# Nanobody variants against a bacterial GCN5-related N-acetyltransferase

Target, a bacterial GCN5-related N-acetyltransferase: MNDIAITRSDNIDLLMFWRMKVLRCVFSIPEGEDTTELERSNRGYYEQHLADGSHIACTANVAGEVIGCGGICFYDEMPSPDNRDGRCAYLMNIYVSEPFRNQGVAKRIVRWLVGQALAQGVGKIYLETSDMARQLYGDLGFNYMKNMMKLEA

Starting nanobody, numbered sequentially along the chain: QLQLVESGGGLVQAGGSMRLSCAASGTVSSGIFGWHRQAPGKQRELVARILSESTRYDDSVKGRFTISRDNTKNTVYLQMNSLKVEDTAVYYCAAAETFRSLIKSGAADYWGQGTQVTVSS

Structure prediction before any mutation:
């Protein structure tokens, strides 16, 4: 617990390893399924968005070993009284290796990522939560967004 | 019932340095801590805020003040260098219970009693 460090990473090979762990878990990707194009798309995403600063990624580390990851996407929407500069942040790709779960690691990752938004003055911060993570985000102060709708294609 | 206890204030000559400490009696869900100050006859103003290693400073103190946190001691620090007479104020440690305080810059749910910093010329 006290030895856990959350560190920014721009190492795309490392980030891709963890990104694919998250994707395989979240989408239940069958073992042996060809993920070549998905991997190419995500690598391209990191190459562009780490370079222009619209994505910041981190790893969680214990004794020099990476045990988790997280990411935050920055983007713009139209300015409004609720978000005067139109800046937005969206948390993604938060994952903790099973042996280290339920030890506050994910909360530390989220605090670190929200800190990046705070440092830039971004006040509109979103995420998509699983049922399992709902309590964690609620305890940190996130609320459900009412009146959001999605068009399924 | 989080308690915040400031220490380290006092009298210092202009150009000097001083370090304030804020001991917290527990944790807050957000992990956000900050320092505010109130000069005589003025409104309390945000000086510095910290969340993890991310910091934000009032423009009047950038480059001179540094906020930091020691998680093992549950203590927040404000290192003040190159002090000016204009920095004379009561300094308050503050904490936010949740991230909701980010919506209102400088808002806080918990406050210390304050420590006086007086900068003489």
């Amino acid at each position: 617990m006290n030895d856990i460090a959350i560190t920014r990473s721009d190492n795309i090979d490392l980030l891709m390893f963890w990104r694919m762990k998250v994707l395989r878990c979240v989408f239940s990707i069958p073992e042996g399924e060809d993920t070549t194009e998905l991997e190419r798309s995500n690598r391209g995403y990191y190459e562009q968005h780490l370079a222009d600063g619209s994505h910041i990624a981190c790893t969680a580390n214990v004794a020099g070993e990476v045990i988790g990851c997280g990411g935050i996407c920055f983007y713009d929407e139209m300015p409004s009284p609720d978000n005067r500069d139109g800046r937005c942040a969206y948390l993604m790709n938060i994952y903790v290796s099973e042996p280290f779960r339920n030890q506050g690691v994910a909360k530390r990752i989220v605090r670190w990522l929200v800190g990046q938004a705070l440092a830039q003055g971004v006040g509109k911060i979103y995420l998509e939560t699983s049922d399992m993570a709902r309590q964690l985000y609620g305890d940190l102060g996130f609320n459900y967004m009412k009146n959001m709708m999605k068009l399924e294609a | 019932q989080l308690q915040l206890v400031e220490s380290g204030g006092g009298l210092v000559q202009a150009g000097g340095s001083m370090r304030l400490s804020c001991a917290a009696s527990g944790t807050v869900s957000s992990g956000i801590f900050g320092w505010h100050r109130q000069a005589p006859g003025k409104q309390r103003e945000l000086v510095a805020r910290i969340l993890s290693e991310s910091t934000r400073y009032d423009d009047s103190v950038k480059g001179r003040f540094t906020i930091s946190r020691d998680n093992t001691k549950n203590t927040v620090y404000l290192q003040m260098n190159s002090l000016k007479v204009e920095d004379t104020a009561v300094y308050y440690c503050a904490a936010a219970e949740t991230f909701r305080s980010l919506i209102k810059s400088g808002a806080a749910d918990y406050w210390g009693q304050g420590t006086q910093v007086t900068v003489s010329s």

Every structure and effect described here was computed, and none was confirmed by experiment.

## 1. S30I + R100S

This variant made binder position 30 in CDR1 hydrophobic and removed a positive charge from CDR3. The starting design had no reliable placement on the target, so neither S30 nor R100 had known partners. The predicted effect was negative. The variant could not be placed reliably either, and the start remained the running best.

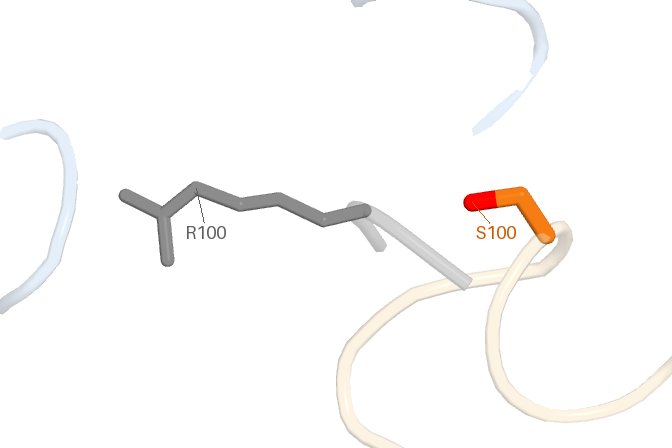
R100S is shown with the old binder laid onto the new pose, the old side chain gray and the new one orange; target residues, blue elsewhere, are too distant to draw. Each close-up shows one of several predicted models, with close polar atoms joined by dashes; the text follows the consensus of the predictions, so the two can differ.

## 2. S29Y + L51Y

Tyrosines replaced the binder's small S29 in CDR1 and aliphatic L51 in CDR2, whose contacts were likewise unknown. Together they had a negative predicted effect. The added rings did not settle the pose, leaving no contacts to explain the result.

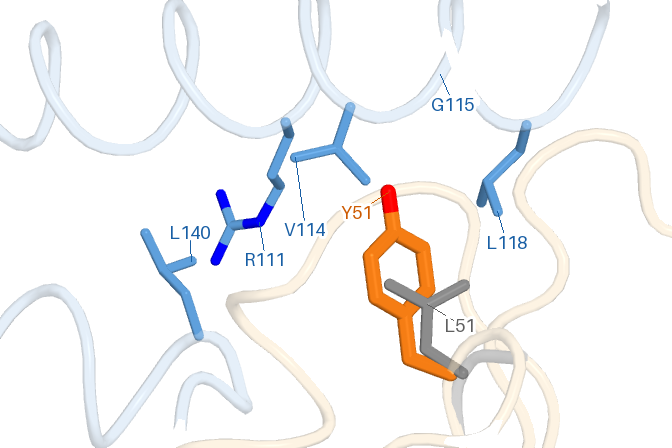
L51Y is shown with target R111, V114, G115, L118 and L140, the old binder overlaid on the new pose.

## 3. F99L + R100N

Two CDR3 neighbours without assigned partners changed: F99 lost its aromatic ring and R100 its charge. Relative to the start, the predicted effect was negative. Placement stayed uncertain, and the roles of the two mutations could not be separated.

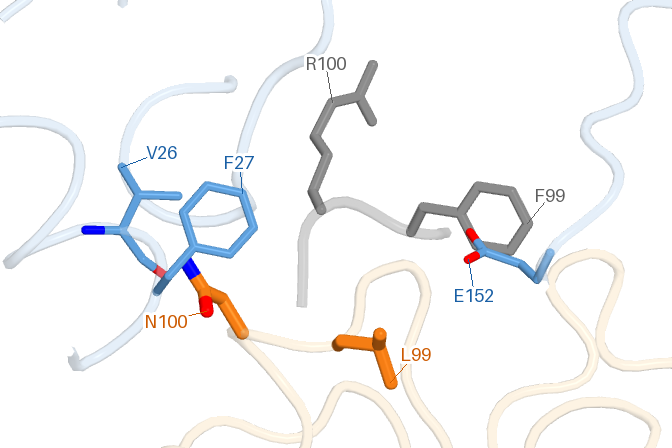
F99L + R100N appears with target V26, F27 and E152, the old binder overlaid on the new pose.

## 4. I32L

In CDR1, I32, which had no established contact, became leucine, moving a side-chain branch while preserving size and hydrophobicity. The predicted effect was negative. No dependable pose emerged to show why.

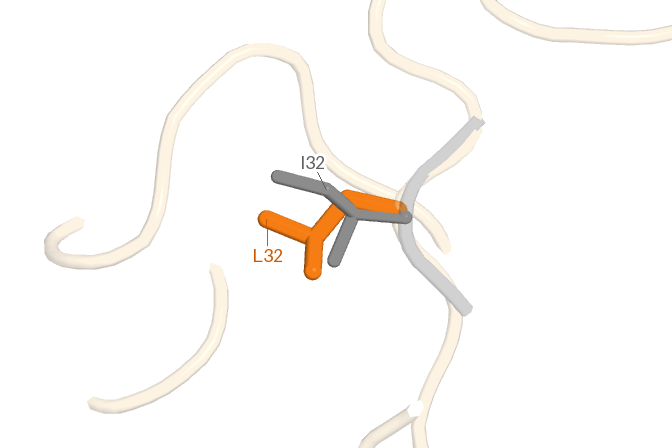
I32L is shown with the old binder laid onto the new pose and no target residue near enough to draw.

## 5. E53V + F99L

Valine replaced the acidic E53 in CDR2, and leucine replaced F99 in CDR3. Neither original residue had a defined partner. This pairing gave a negative predicted effect, with the binder's position still unresolved.

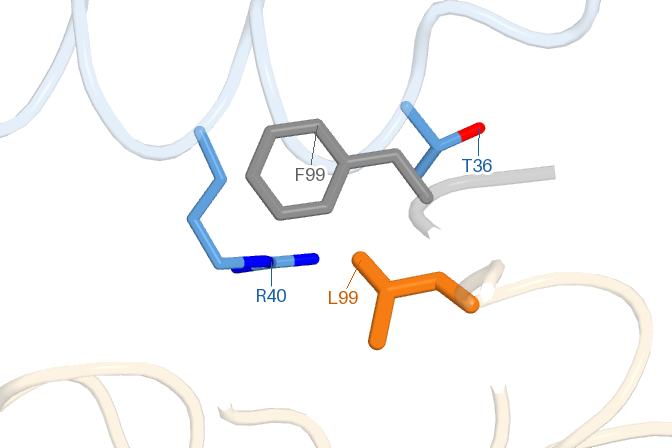
F99L appears with target T36 and R40, the old binder superimposed on the new pose.

## 6. L51E + F99I

Two hydrophobic binder residues with undetermined contacts changed, L51 to an acid and F99 to a smaller, branched side chain. The predicted effect came out negative. Losing nonpolar surface may have mattered, but there was no trustworthy pose to check this against.

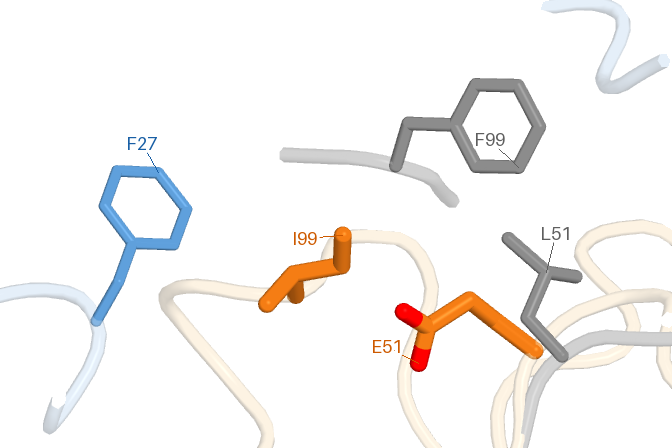
L51E + F99I is shown with target F27, the old binder superimposed on the new pose.

## 7. T55K + T98M

Longer side chains replaced two threonines without known partners: lysine in CDR2 and methionine in CDR3. Their combined predicted effect was negative. The modelled complex was too uncertain to suggest a cause.

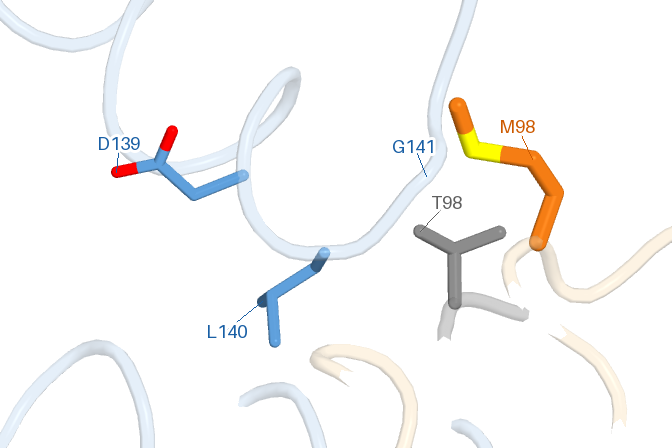
T98M is shown with target D139, L140 and G141.

## 8. R49I + S54Y

Within CDR2, charged R49 became isoleucine and small S54 became tyrosine. What either had touched was unknown. The variant had a negative predicted effect and no well-defined interface to interpret.

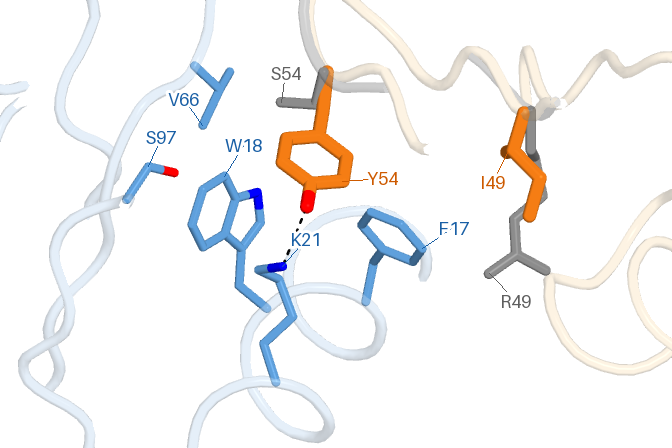
R49I + S54Y appears with target F17, W18, K21, V66 and S97, the old binder laid onto the new pose.

## 9. S54F

Binder S54, still without an assigned partner, exchanged its hydroxyl for a phenyl ring. The predicted effect of this single mutation was negative. Although the pose remained doubtful, the result suggested that this position might prefer something small or polar.

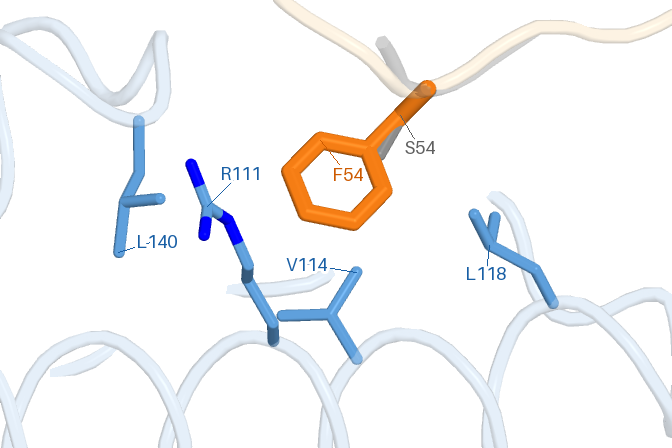
S54F appears with target R111, V114, L118 and L140, the old binder laid onto the new pose.

## 10. S29N + L51W

Binder S29 and L51, their contacts still undefined, became asparagine and tryptophan. Against the start, the predicted effect was negative, and no clear pose appeared. Tyrosine, glutamate and tryptophan had all fared poorly at position 51, but each had come with a second mutation.

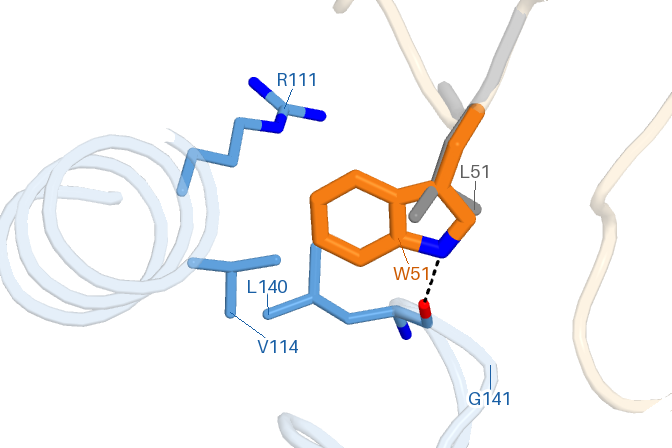
L51W is shown with target R111, V114, L140 and G141, the old binder overlaid on the new pose.

## 11. I32L + R56Y

This variant combined leucine at CDR1 position 32 with tyrosine in place of R56 in CDR2. Neither old residue had known contacts. The predicted effect was strongly positive, and both mutations entered the running best.

The binder now had a defined pose, in which its Y56 rested against L118 on a target helix and its L32 just grazed the same leucine. An aromatic ring suits such a nonpolar surface. Since I32L alone had been unfavorable, R56Y evidently helped in the presence of L32, perhaps by settling the binder on that helix.

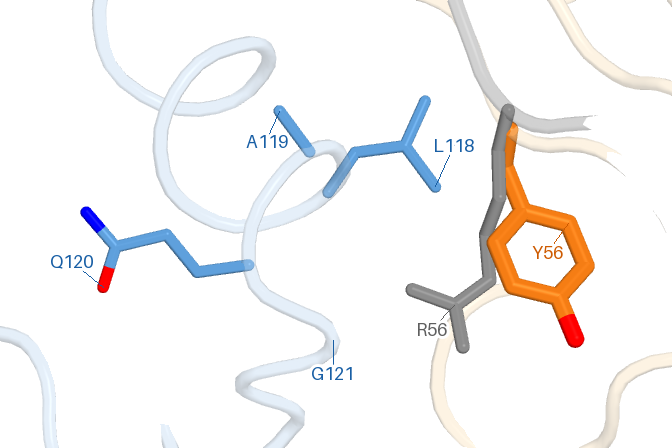
R56Y is shown with target L118, A119, Q120 and G121.

## 12. S54Q

Glutamine replaced binder S54, which in the new running best lay against target G115 and hydrogen-bonded to both the G115 backbone and target Q116. The predicted effect was strongly negative, and the defined pose was lost. Glycine lets a partner come very close to a helix, so the longer side chain probably did not fit, despite being polar.

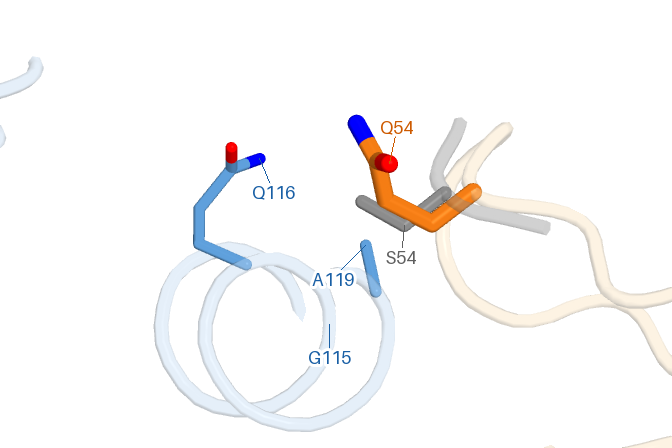
S54Q is shown with target G115, Q116 and A119.

## 13. I103L

In CDR3, I103, which only brushed target loop residue G123, became leucine. A negative predicted effect left the running best unchanged. Binder L103 found no stable partner. Elsewhere, binder R49 gained a hydrogen bond to the backbone of target L118, while binder Y56 lost its packing against that residue, suggesting an unfavorable shift of the interface.

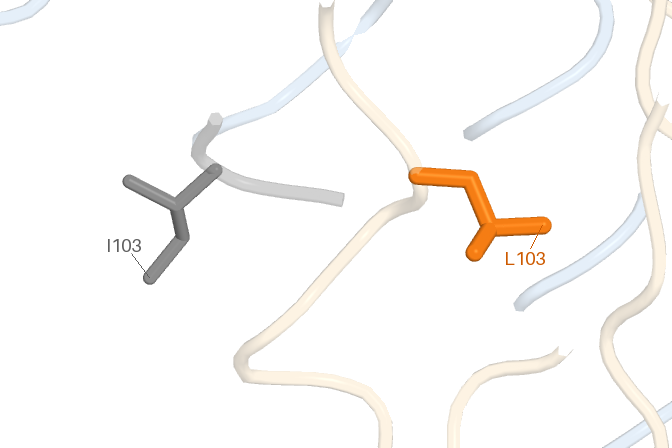
I103L is shown with the old binder laid onto the new pose and no target residue within drawing range.

## 14. I103L + G106D

The same leucine mutation was paired with aspartate at CDR3 position 106. In the running best, binder I103 lightly touched target G123, and binder G106 had no consistent contact. The predicted effect was positive, and both mutations were carried forward.

Binder L103 now lay along target G121, V122 and G123, and binder L102 gained packing against target V114, although binder S29 lost a hydrogen bond to the backbone of target D139. Only G106D distinguished this variant from the previous one, yet the aspartate made no lasting contact with the target. Replacing a flexible glycine may have helped indirectly by shaping CDR3.

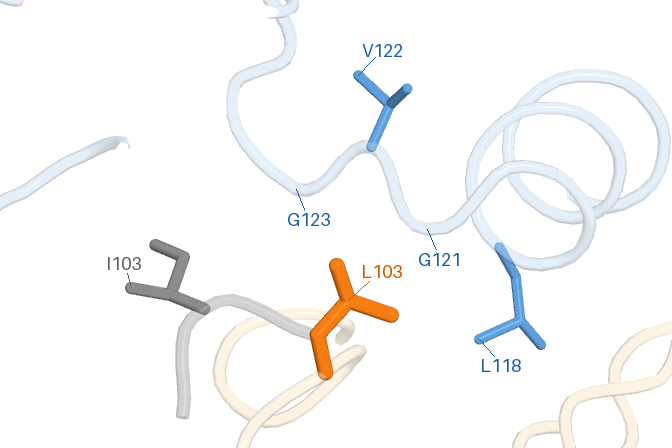
I103L appears with target L118, G121, V122 and G123, the old binder superimposed on the new pose.

## 15. S54W

Tryptophan replaced binder S54, which still sat against target G115 and hydrogen-bonded to its backbone and to target Q116. The result was a strongly negative predicted effect, with no reliable placement remaining. As with the other larger residues tried here, crowding and the loss of serine's short hydrogen-bonding reach were plausible causes.

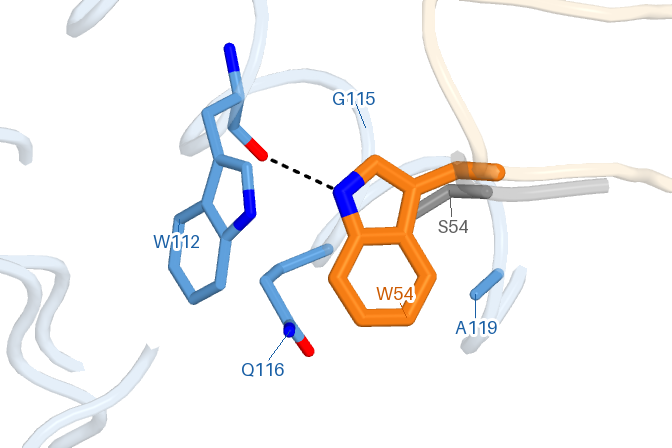
S54W is shown with target W112, G115, Q116 and A119.

## 16. Y56R

Binder Y56, which leaned on target L118, was changed back to arginine. The predicted effect was positive, making this variant the running best. R56 kept the contact with target L118 and also reached target G121, probably because its long aliphatic stem could cover the leucine while extending toward the loop. Tyrosine's earlier advantage thus seemed to depend on context, since the preference reversed once CDR3 had changed.

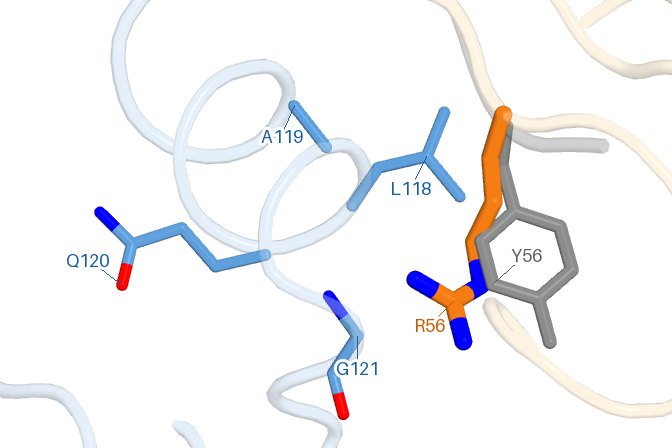
Y56R is shown with target L118, A119, Q120 and G121.

## 17. E53D + F99W

This variant shortened binder E53, which rested on target W112, and enlarged binder F99. That phenylalanine nestled among target R111, V114, L140 and F142, with a backbone-to-backbone hydrogen bond to L140. The predicted effect was strongly negative, and the pose became uncertain. Tryptophan may have overfilled the site, or aspartate may have fallen short of target W112; the paired mutations left this open.

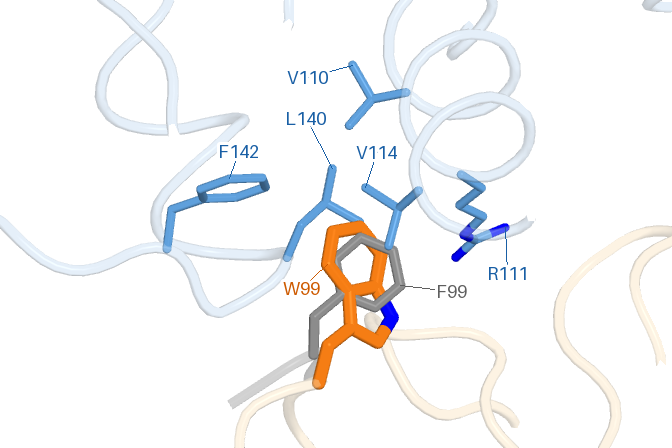
F99W is shown with target V110, R111, V114, L140 and F142.

## The best design and what the target favors

Variant 16 was the best overall. It differed from the start by I32L + I103L + G106D, with a strongly positive predicted effect and a well-defined modelled interface.

Final sequence: QLQLVESGGGLVQAGGSMRLSCAASGTVSSGLFGWHRQAPGKQRELVARILSESTRYDDSVKGRFTISRDNTKNTVYLQMNSLKVEDTAVYYCAAAETFRSLLKSDAADYWGQGTQVTVSS

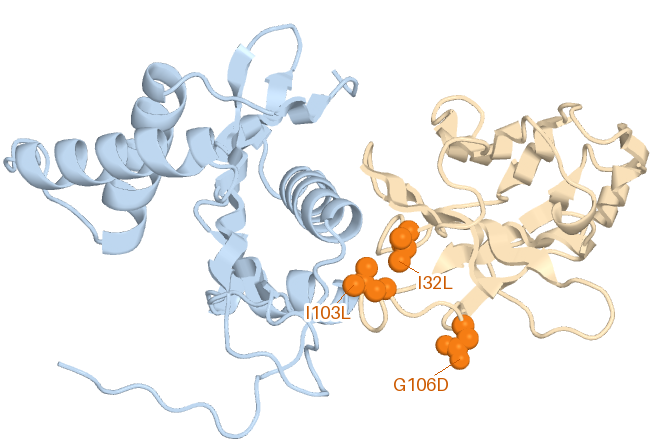
The final complex is shown with the target pale blue, the binder pale orange and the side chains that differ from the start as orange spheres.

The predictions favored a binder that covered the target helix around R111 to L118 and the nearby loops with nonpolar side chains. Binder F99 bridged that helix and target L140 and F142, while binder T98 met target L140 and G141. Binder L51 covered target R111, V114 and G115. Binder L102, L103, R49 and R56 gathered around target L118, with L103 extending along the adjacent loop.

Small polar groups completed the modelled fit. The backbone of binder V28, S29 and S30 hydrogen-bonded to target R111, binder S52 and E53 lay against target W112, and binder S54 hydrogen-bonded to target G115 and Q116.

On the binder, the predictions most clearly favored keeping serine at 54 and avoiding larger residues there. They also supported leucine at 51 and phenylalanine at 99, although those positions changed only in paired mutations. Leucine at 103 was favored only alongside aspartate at 106, and with that CDR3, arginine was preferred to tyrosine at 56.